# Tuning a minibinder against archaeal initiation factor 5A

The target is translation initiation factor 5A from Archaea. The binding site lies mainly on its beta strands and takes in an adjoining loop.

Target sequence: MTKKPVEVKTLKVGKYVVLDDHPCRIVNIQISSPGKHGSAKAKIDAIGLFDGQKRQTVKPVDAKIDIPIIEKKSAQVLAITKDIVQLMDLETYETFELPKPPELEGKLVEGGEVEYIQSLGYQKIARVK

Starting minibinder, 63 residues: DELEEQREEAKEQFKKYAREALKNGEWTKETFSEALRDLAYFLYPDDPKEQIKLRIEMYKELL

Here is the predicted structure of the unmutated complex.
Amino acid sequence: MTKKPVEVKTLKVGKYVVLDDHPCRIVNIQISSPGKHGSAKAKIDAIGLFDGQKRQTVKPVDAKIDIPIIEKKSAQVLAITKDIVQLMDLETYETFELPKPPELEGKLVEGGEVEYIQSLGYQKIARVK
Amino acid sequence: DELEEQREEAKEQFKKYAREALKNGEWTKETFSEALRDLAYFLYPDDPKEQIKLRIEMYKELL
């Protein structure tokens, strides 16, 4: 299971939502009253967790919307190059490579431990442990 | 103006959620920093100085 449906009305700023097949962090929710016979609608603004892109949707508060399953995992840093970090997952011992995040420049150490997140087929290094 | 009112409403909504999440342990300081970065970008996408100003203000108020 990579995502699950919830009612829009249960969403909160700081929580996550799937928009355009991307996991996103919600930064703003505005509820509007409809006319006499409509249902309330939520305008949801969010930022992609993996690509940093702004996304927006408008849906009735009783509608269903997907939230992502987000896994937080630990890996050991095996090698650091200019653009790539080679990692080993500490649970499965599988090796893989991820882009070196610019915000962690100077903090990554060979042999050190990092947390990475995985959701909807996307992965990124989140922090140094 | 209407844009500034919308920004202030979003800031107050964020503070409300962040206070609760930090108090109950749902957010670490790292999670707070990431969410705040996203908010600052959302509110001031073309103004890095305003993004920084907001982030400092929120750190001072909430941490």

The site mixes nonpolar target residues, such as Val13, Val27 and Ile47, with basic ones, such as Lys12, Lys15, Arg25 and Lys54. The binder meets them with its first two helices and the loops that follow them.

All structures and changes in binding described here are predicted, not measured. Each mutant is made from, and compared with, the current lead, meaning the best design so far. Swaps always refer to binder residues.

## Mutant 1

If we make Glu30Gln/Phe42Trp, do we lose predicted affinity?

Yes, predicted affinity falls, and the starting design remains the lead. In helix 2, the binder's Phe42 rests against target Val27, Asn28, Asp45 and Lys54, while its Glu30 only grazes target Arg127. The mutant cannot be placed reliably on the target, so its contacts are unknown. Tryptophan may be too bulky here, but neither swap is tested alone.

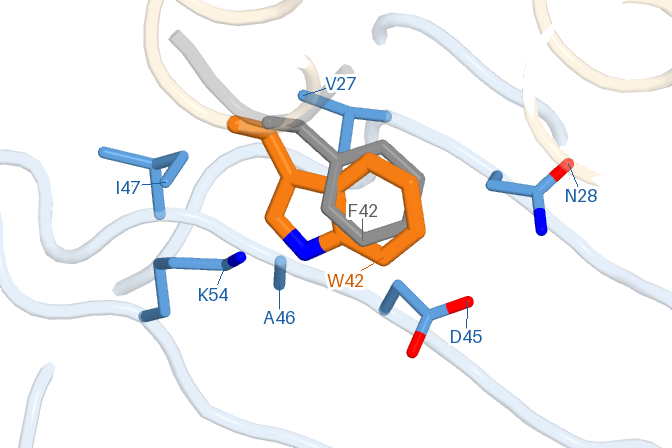
Phe42Trp beside target Val27, Asp45, Ile47 and Lys54, with the old side chain gray, the new one orange and target residues blue. Only one of the repeated predictions is pictured each time, with dashes for its possible hydrogen bonds; some don't hold up in repeat predictions, and the text doesn't count them.

## Mutant 2

We are deciding which designs to keep, so should Ala35Val/Pro45Phe be expected to bind worse than the current lead?

No, it is expected to bind far better, and both swaps are carried forward. In helix 2, valine keeps alanine's contact with target Arg25 and also reaches Gly14. In the following loop, phenylalanine lies against target Lys54, which proline hardly reached. Binder Leu39 also settles onto target Val27, while binder Trp27 leaves target Gly14. Fuller nonpolar packing is the likely benefit, though each swap's share is unknown.

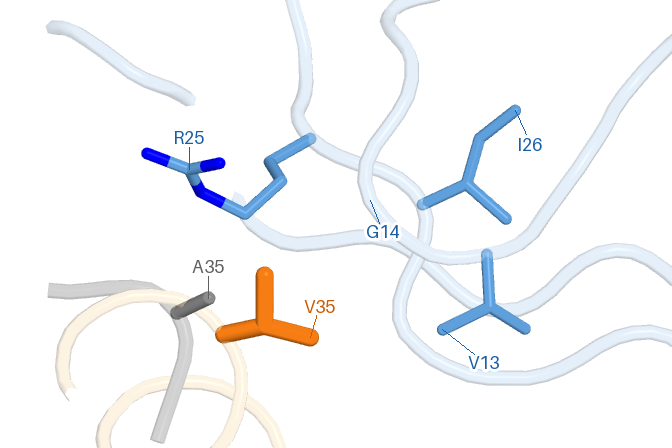
Ala35Val with target Val13, Gly14, Arg25 and Ile26.

## Mutant 3

Assume Tyr41Leu is introduced. Is binding predicted to drop?

No, it is predicted to rise, and this mutant becomes the lead. Tyrosine at this helix 2 position leans on target Ile47. Leucine holds that contact and adds target Gly52. Glycine has no side chain and leaves its backbone exposed, and leucine's forked tip may fit that surface better than a flat ring does.

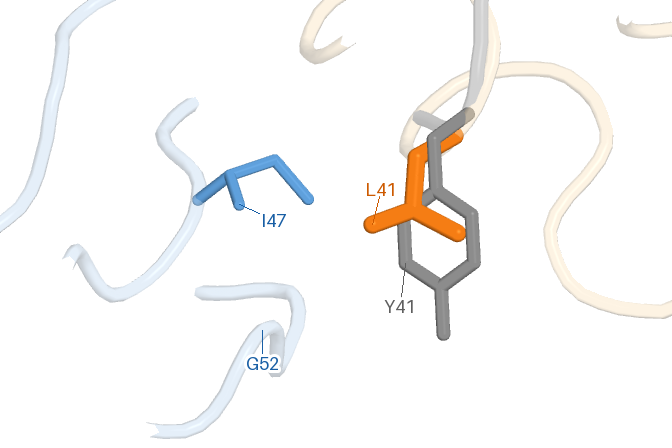
Tyr41Leu with target Ile47 and Gly52.

## Mutant 4

Can Gln13Ala/Asp38His out-bind the current lead in the predictions?

No, it is predicted to fall far short. The binder's Gln13, in helix 1, hydrogen-bonds to the backbone of target Ile29, whereas alanine merely brushes target Asn28. In helix 2, binder Asp38 forms a salt bridge with target Arg25. Histidine still touches target Arg25 and Ile47 and hydrogen-bonds to the arginine, but it lacks the negative charge. Either lost interaction could contribute.

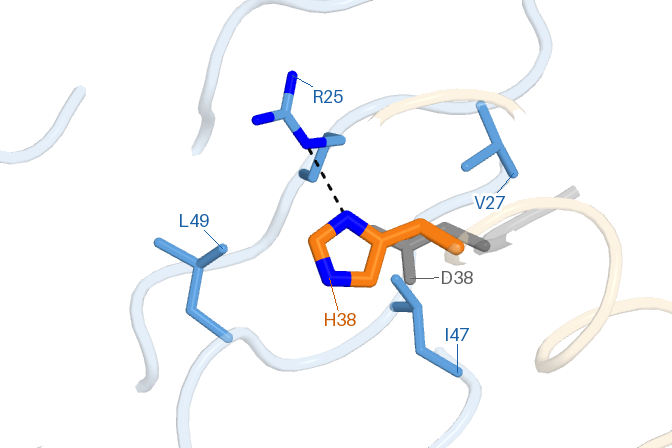
Asp38His with target Arg25, Val27, Ile47 and Leu49.

## Mutant 5

Can we order Glu2Lys/Val35Ala without expecting to lose binding?

No, predicted binding drops sharply. Position 2, in helix 1, has no lasting target contact with either side chain. Returning to alanine at 35 gives up target Gly14. Binder Gln13 gains contact with target Val13, and binder Glu26 pairs with target Lys15, but these do not compensate. The lost valine packing is the likelier cause, though the charge reversal cannot be excluded.

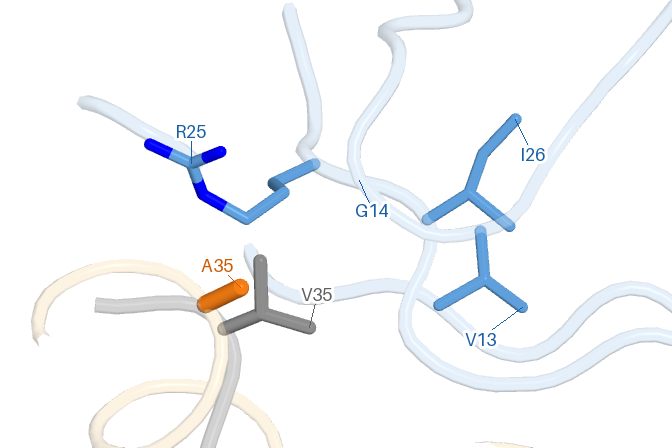
Val35Ala with target Val13, Gly14, Arg25 and Ile26.

## Mutant 6

Is Tyr17Val/Arg37Phe predicted to make the binder stickier toward the target?

Yes, it is modelled as stickier, and both swaps join the lead. In helix 1, valine preserves tyrosine's contact with target Val13, which binder Gln13 now also touches. In helix 2, binder Arg37 held a positive charge near target Arg25, while phenylalanine has no stable target contact. Relief of that repulsion and a closer fit of helix 1 are both plausible explanations.

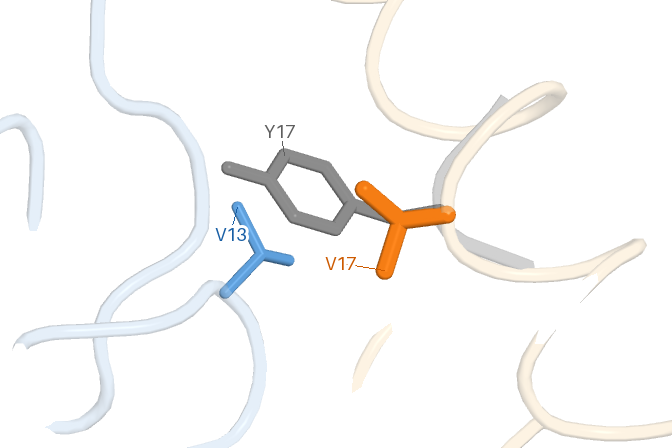
Tyr17Val with target Val13.

## Mutant 7

If we make Glu34Trp/Leu41Ile, do we lose computed affinity?

Yes, computed affinity falls steeply. Both swaps lie in helix 2. Tryptophan replaces a salt bridge to target Arg25 with glancing contacts to that arginine and target Ala126. Isoleucine, which branches closer to the backbone than leucine, keeps target Ile47 but misses Gly52. Binder Gln13 also slips off target Val13. Charge pairing and shape probably both suffer.

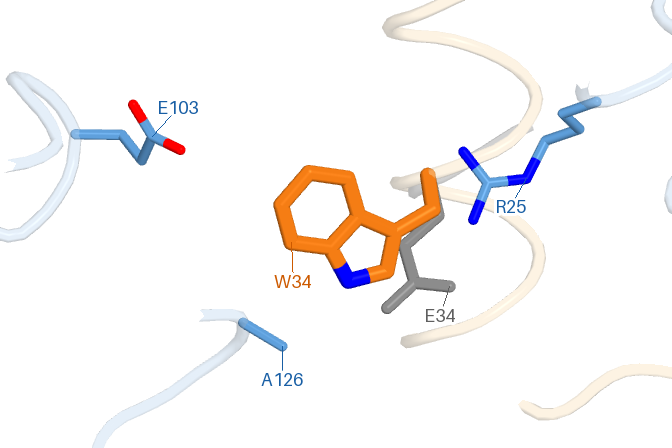
Glu34Trp with target Arg25, Glu103 and Ala126.

## Mutant 8

In choosing what to keep, should we expect Gln6Met/Glu30Asp to bind worse than the current lead?

No, predicted binding is about the same, and the lead is unchanged. Glutamine and methionine at position 6, in helix 1, both just skim target Lys43. Shortening the acid at 30 removes a faint contact with target Arg127. Both positions seem too peripheral for these swaps to matter.

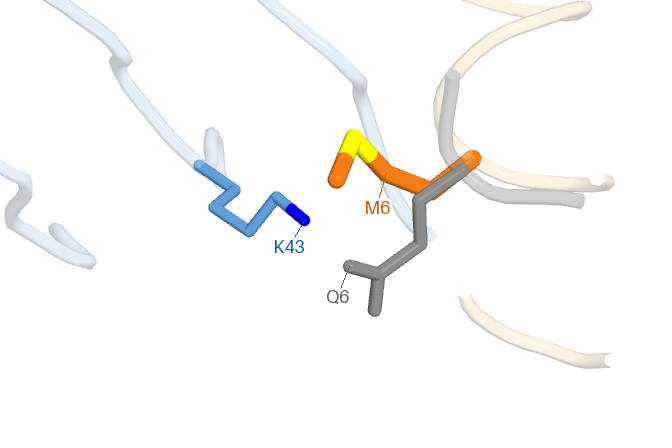
Gln6Met with target Lys43.

## Mutant 9

Suppose Val17Phe is introduced. Is binding predicted to drop?

Yes, it is predicted to drop. The ring keeps valine's contact with target Val13 and extends to Lys12, but binder Gln13, a helical turn away, loses its own contact with that target valine. The larger side chain may disturb its neighbor's fit. Touching more of the target does not necessarily help.

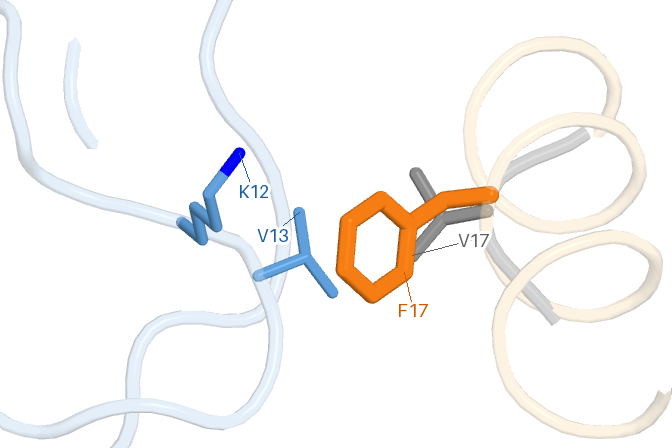
Val17Phe with target Lys12 and Val13.

## Mutant 10

Can Glu9Lys/Asp38Phe be expected to out-bind the current lead?

No, its modelled binding is far weaker. Position 9, in helix 1, only grazes target Gln30 with either charge. Phenylalanine at 38 keeps contact with target Arg25 and Ile47 and adds Leu49, but it cannot form aspartate's salt bridge. Together with mutant 4, this suggests that a ring is no substitute for the acid, although each case includes a second swap.

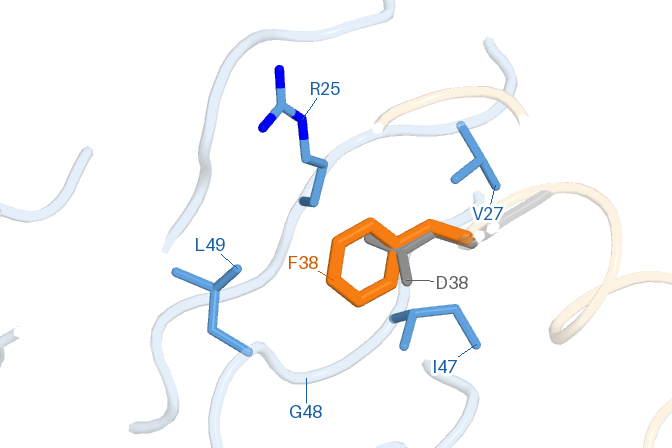
Asp38Phe with target Arg25, Val27, Ile47 and Leu49.

## Mutant 11

Can we order Glu9Asp without worrying about a predicted loss of binding?

Yes, binding is predicted to hold steady, though the swap is not adopted. Aspartate keeps the charge on a shorter side chain and, like glutamate, scarcely reaches target Gln30. There appears to be little interaction here to lose.

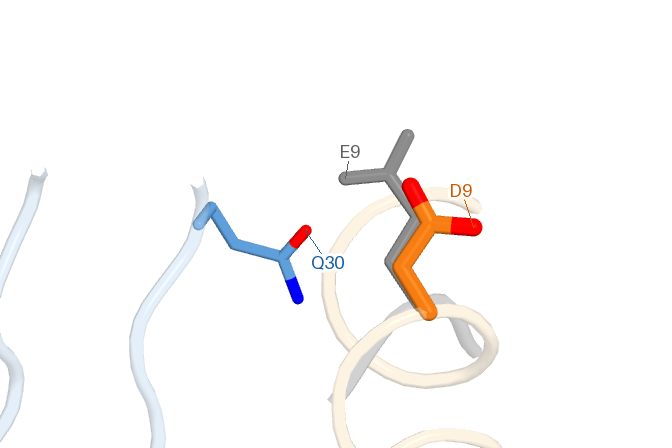
Glu9Asp with target Gln30.

## Mutant 12

Is Glu9Phe expected to make the binder stickier?

No, predicted binding is essentially unchanged, and the lead stays. Phenylalanine lies against target Asn28 and Gln30, where glutamate made only faint contact with the latter. Meanwhile binder Trp27 loses target Val13. The changes may cancel, or covering polar amides with a nonpolar ring may simply earn little.

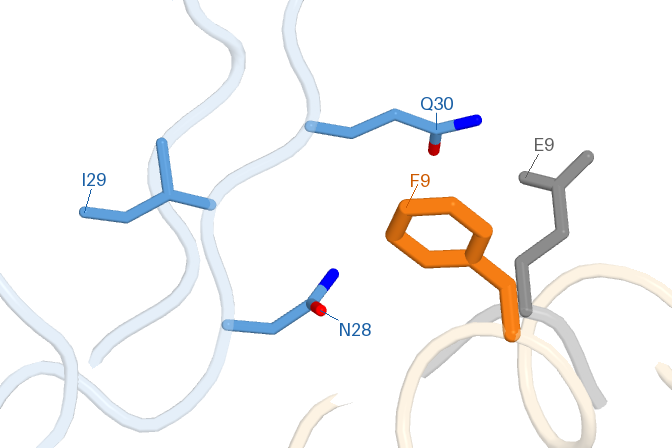
Glu9Phe with target Asn28, Ile29 and Gln30.

## Mutant 13

If we make Gln13Tyr/Val17Tyr, do we lose modelled affinity?

No, modelled affinity is kept, without displacing the lead. Tyrosine at 13 retains target Val13 but gives up glutamine's packing and backbone hydrogen bond with target Ile29. Tyrosine at 17 touches target Lys12 as well as Val13, as phenylalanine did in mutant 9. A ring at 17 is thus tolerated in this pairing, perhaps because position 13 stays in touch with target Val13.

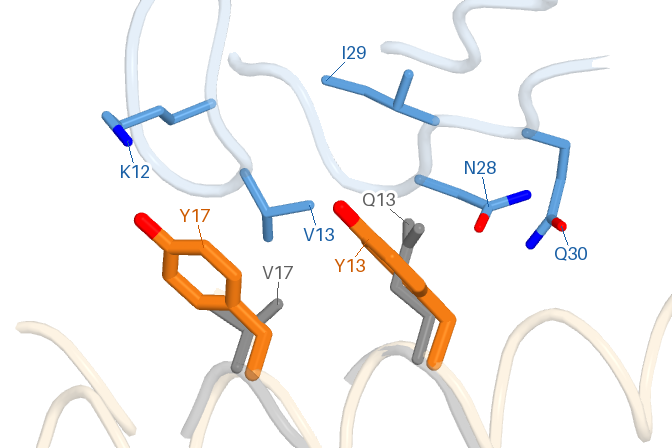
Gln13Tyr/Val17Tyr with target Lys12, Val13, Asn28, Ile29 and Gln30.

## Mutant 14

As we sort the designs, should Trp27Leu/Asp38Ser be expected to bind worse than the current lead?

Yes, it is predicted to bind far worse. In the loop after helix 1, binder Trp27 rests on target Val13, a contact leucine fails to hold. Serine at 38 keeps target Ile47 but loses Arg25, salt bridge included.

Helix 1 contacts change too. Binder Ala10 leaves target Asn28, and binder Gln13 loses both target Val13 and its hydrogen bond to target Ile29, although binder Phe14 picks up target Val13. The result fits a need for the acid at 38, but the losses are too widespread to assign to one swap.

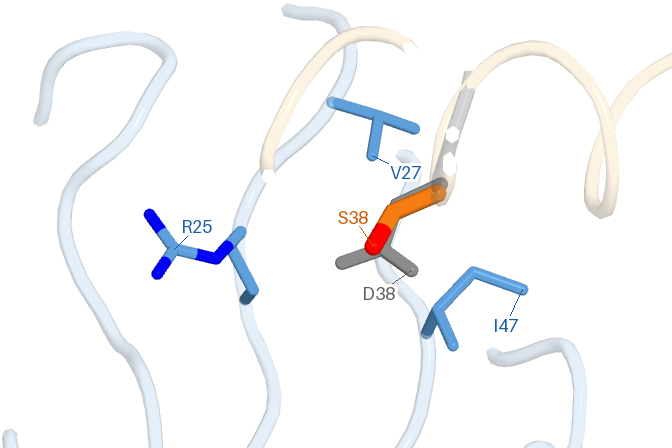
Asp38Ser with target Arg25, Val27 and Ile47.

## Mutant 15

Assume Glu26Leu is introduced. Is binding to the target predicted to drop?

Yes, it is predicted to drop a long way. In the current lead, this loop glutamate forms a salt bridge with target Lys12. Leucine is uncharged and finds no lasting partner. Because the swap comes alone, it is good evidence that the acid matters beside this basic part of the target.

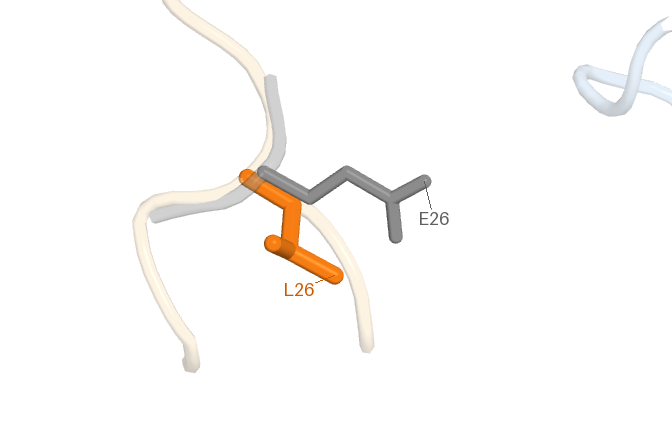
Glu26Leu, with the old binder laid onto the new pose and no target residue close enough to draw.

## Mutant 16

Can Leu39Glu out-bind the current lead in the predictions?

No, it is computed to fall far behind. Binder Leu39, in helix 2, sits against target Val27. No trustworthy arrangement of the mutant complex emerges, so the glutamate's contacts are unknown. A reasonable inference is that the swap removes hydrophobic packing and brings a charge to a place where it would shed water without gaining a partner.

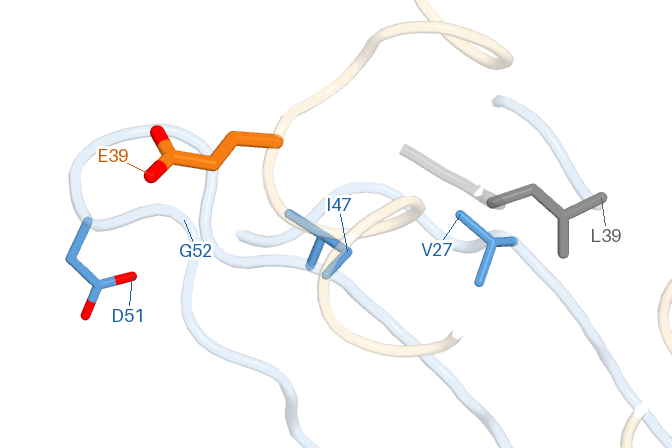
Leu39Glu laid onto the earlier design's pose, with target Val27, Ile47, Asp51 and Gly52.

## Mutant 17

Can we order Gln13Arg without expecting binding to suffer?

Yes, computed binding stays level, and the lead is retained. Arginine trades glutamine's contacts with target Val13 and Ile29 for a hydrogen bond to Asn28 and packing against Gln30. Binder Ala10 loses target Asn28. As in mutant 13, the backbone hydrogen bond seems dispensable when other contacts are available.

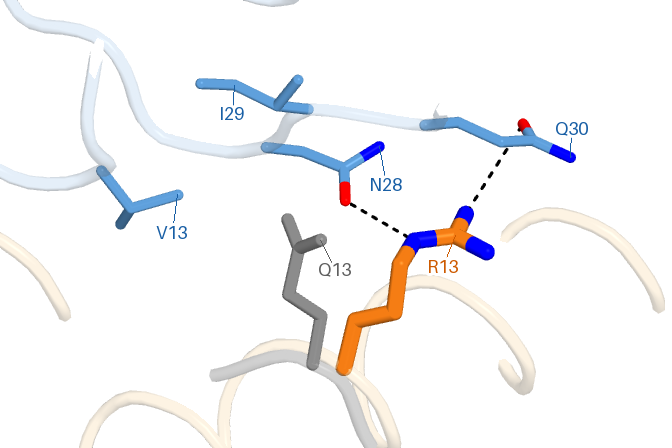
Gln13Arg with target Val13, Asn28, Ile29 and Gln30.

## Mutant 18

Is Glu26Arg/Leu41Phe predicted to make the binder stickier?

No, it is predicted to be much less sticky. Arginine at 26 loses the salt bridge to target Lys12 and makes no stable contact in its place. Phenylalanine at 41 touches target Ile47 but misses Gly52, like tyrosine and isoleucine before it. Given the single swaps in mutants 3 and 15, both changes probably cost something.

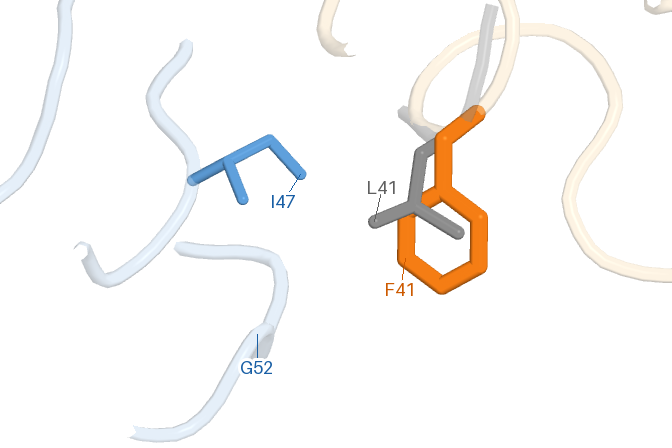
Leu41Phe with target Ile47 and Gly52.

## Mutant 19

If we make Val17Arg/Phe42Met, do we lose predicted affinity?

Yes, predicted affinity falls heavily. Arginine at 17 keeps contact with target Val13 and hydrogen-bonds to its backbone, but it brings positive charge close to target Lys12 and Lys15. Methionine at 42 covers the same target residues as phenylalanine (Val27, Asp45, Ala46, Ile47 and Lys54), yet the backbone hydrogen bond with target Lys54 disappears.

Binder Leu41 also leaves target Gly52, and a new salt bridge from binder Glu26 to target Lys15 does not rescue the mutant. Repulsion, poorer seating of helix 2, or both could be responsible.

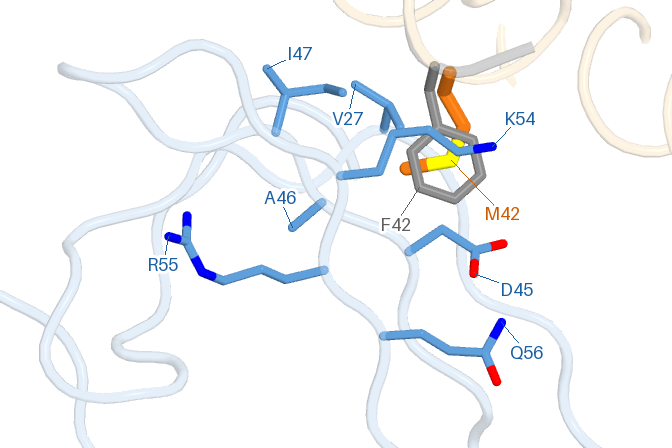
Phe42Met with target Val27, Asp45, Ala46, Ile47 and Lys54.

## The resulting design

The best design overall is mutant 6, which carries Tyr17Val/Ala35Val/Arg37Phe/Tyr41Leu/Pro45Phe. It is predicted to bind far better than the start, and its interface is modelled with confidence.

Final sequence: DELEEQREEAKEQFKKVAREALKNGEWTKETFSEVLFDLALFLYFDDPKEQIKLRIEMYKELL

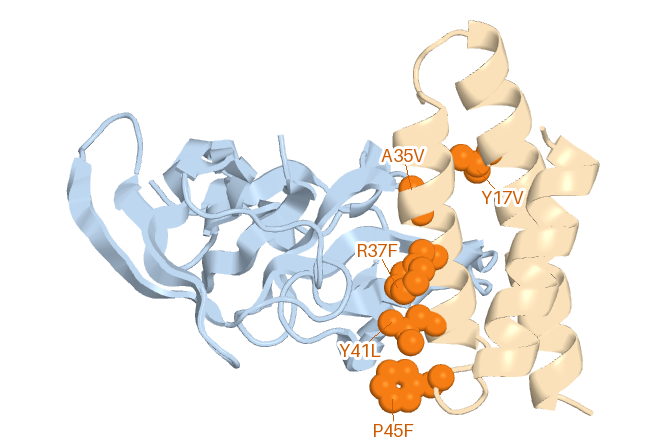
The whole final complex, with the target pale blue, the binder pale orange and side chains that differ from the start as orange spheres.

## What this target wants from a binder

The predictions favor acids facing the target's basic residues: binder Glu26 for target Lys12, and binder Glu34 and Asp38 for target Arg25. The evidence is cleanest at 26, since 34 and 38 change only alongside other swaps.

They also favor well-fitted nonpolar side chains along helix 2 and just beyond it. Leucine at 39 covers target Val27, and leucine at 41 spans target Ile47 and Gly52, each supported by a single swap. Paired swaps point to valine at 35 against target Gly14 and Arg25, phenylalanine at 42 across target Val27, Ile47 and Lys54, and phenylalanine at 45 beside target Gln53 and Lys54.

Around target Val13, the favored design uses binder Gln13, Val17 and Trp27. Position 13 also accepts arginine, or tyrosine together with tyrosine at 17, whereas phenylalanine alone at 17 is disfavored. Binder positions 6, 9 and 30 appear to offer little gain.

The predictions argue against removing the interface acids, putting an acid at 39, or placing positive charge at 17, 26 or 37 near the target's lysines and arginine. Extra bulk appears useful only where it preserves the neighboring packing and salt bridges.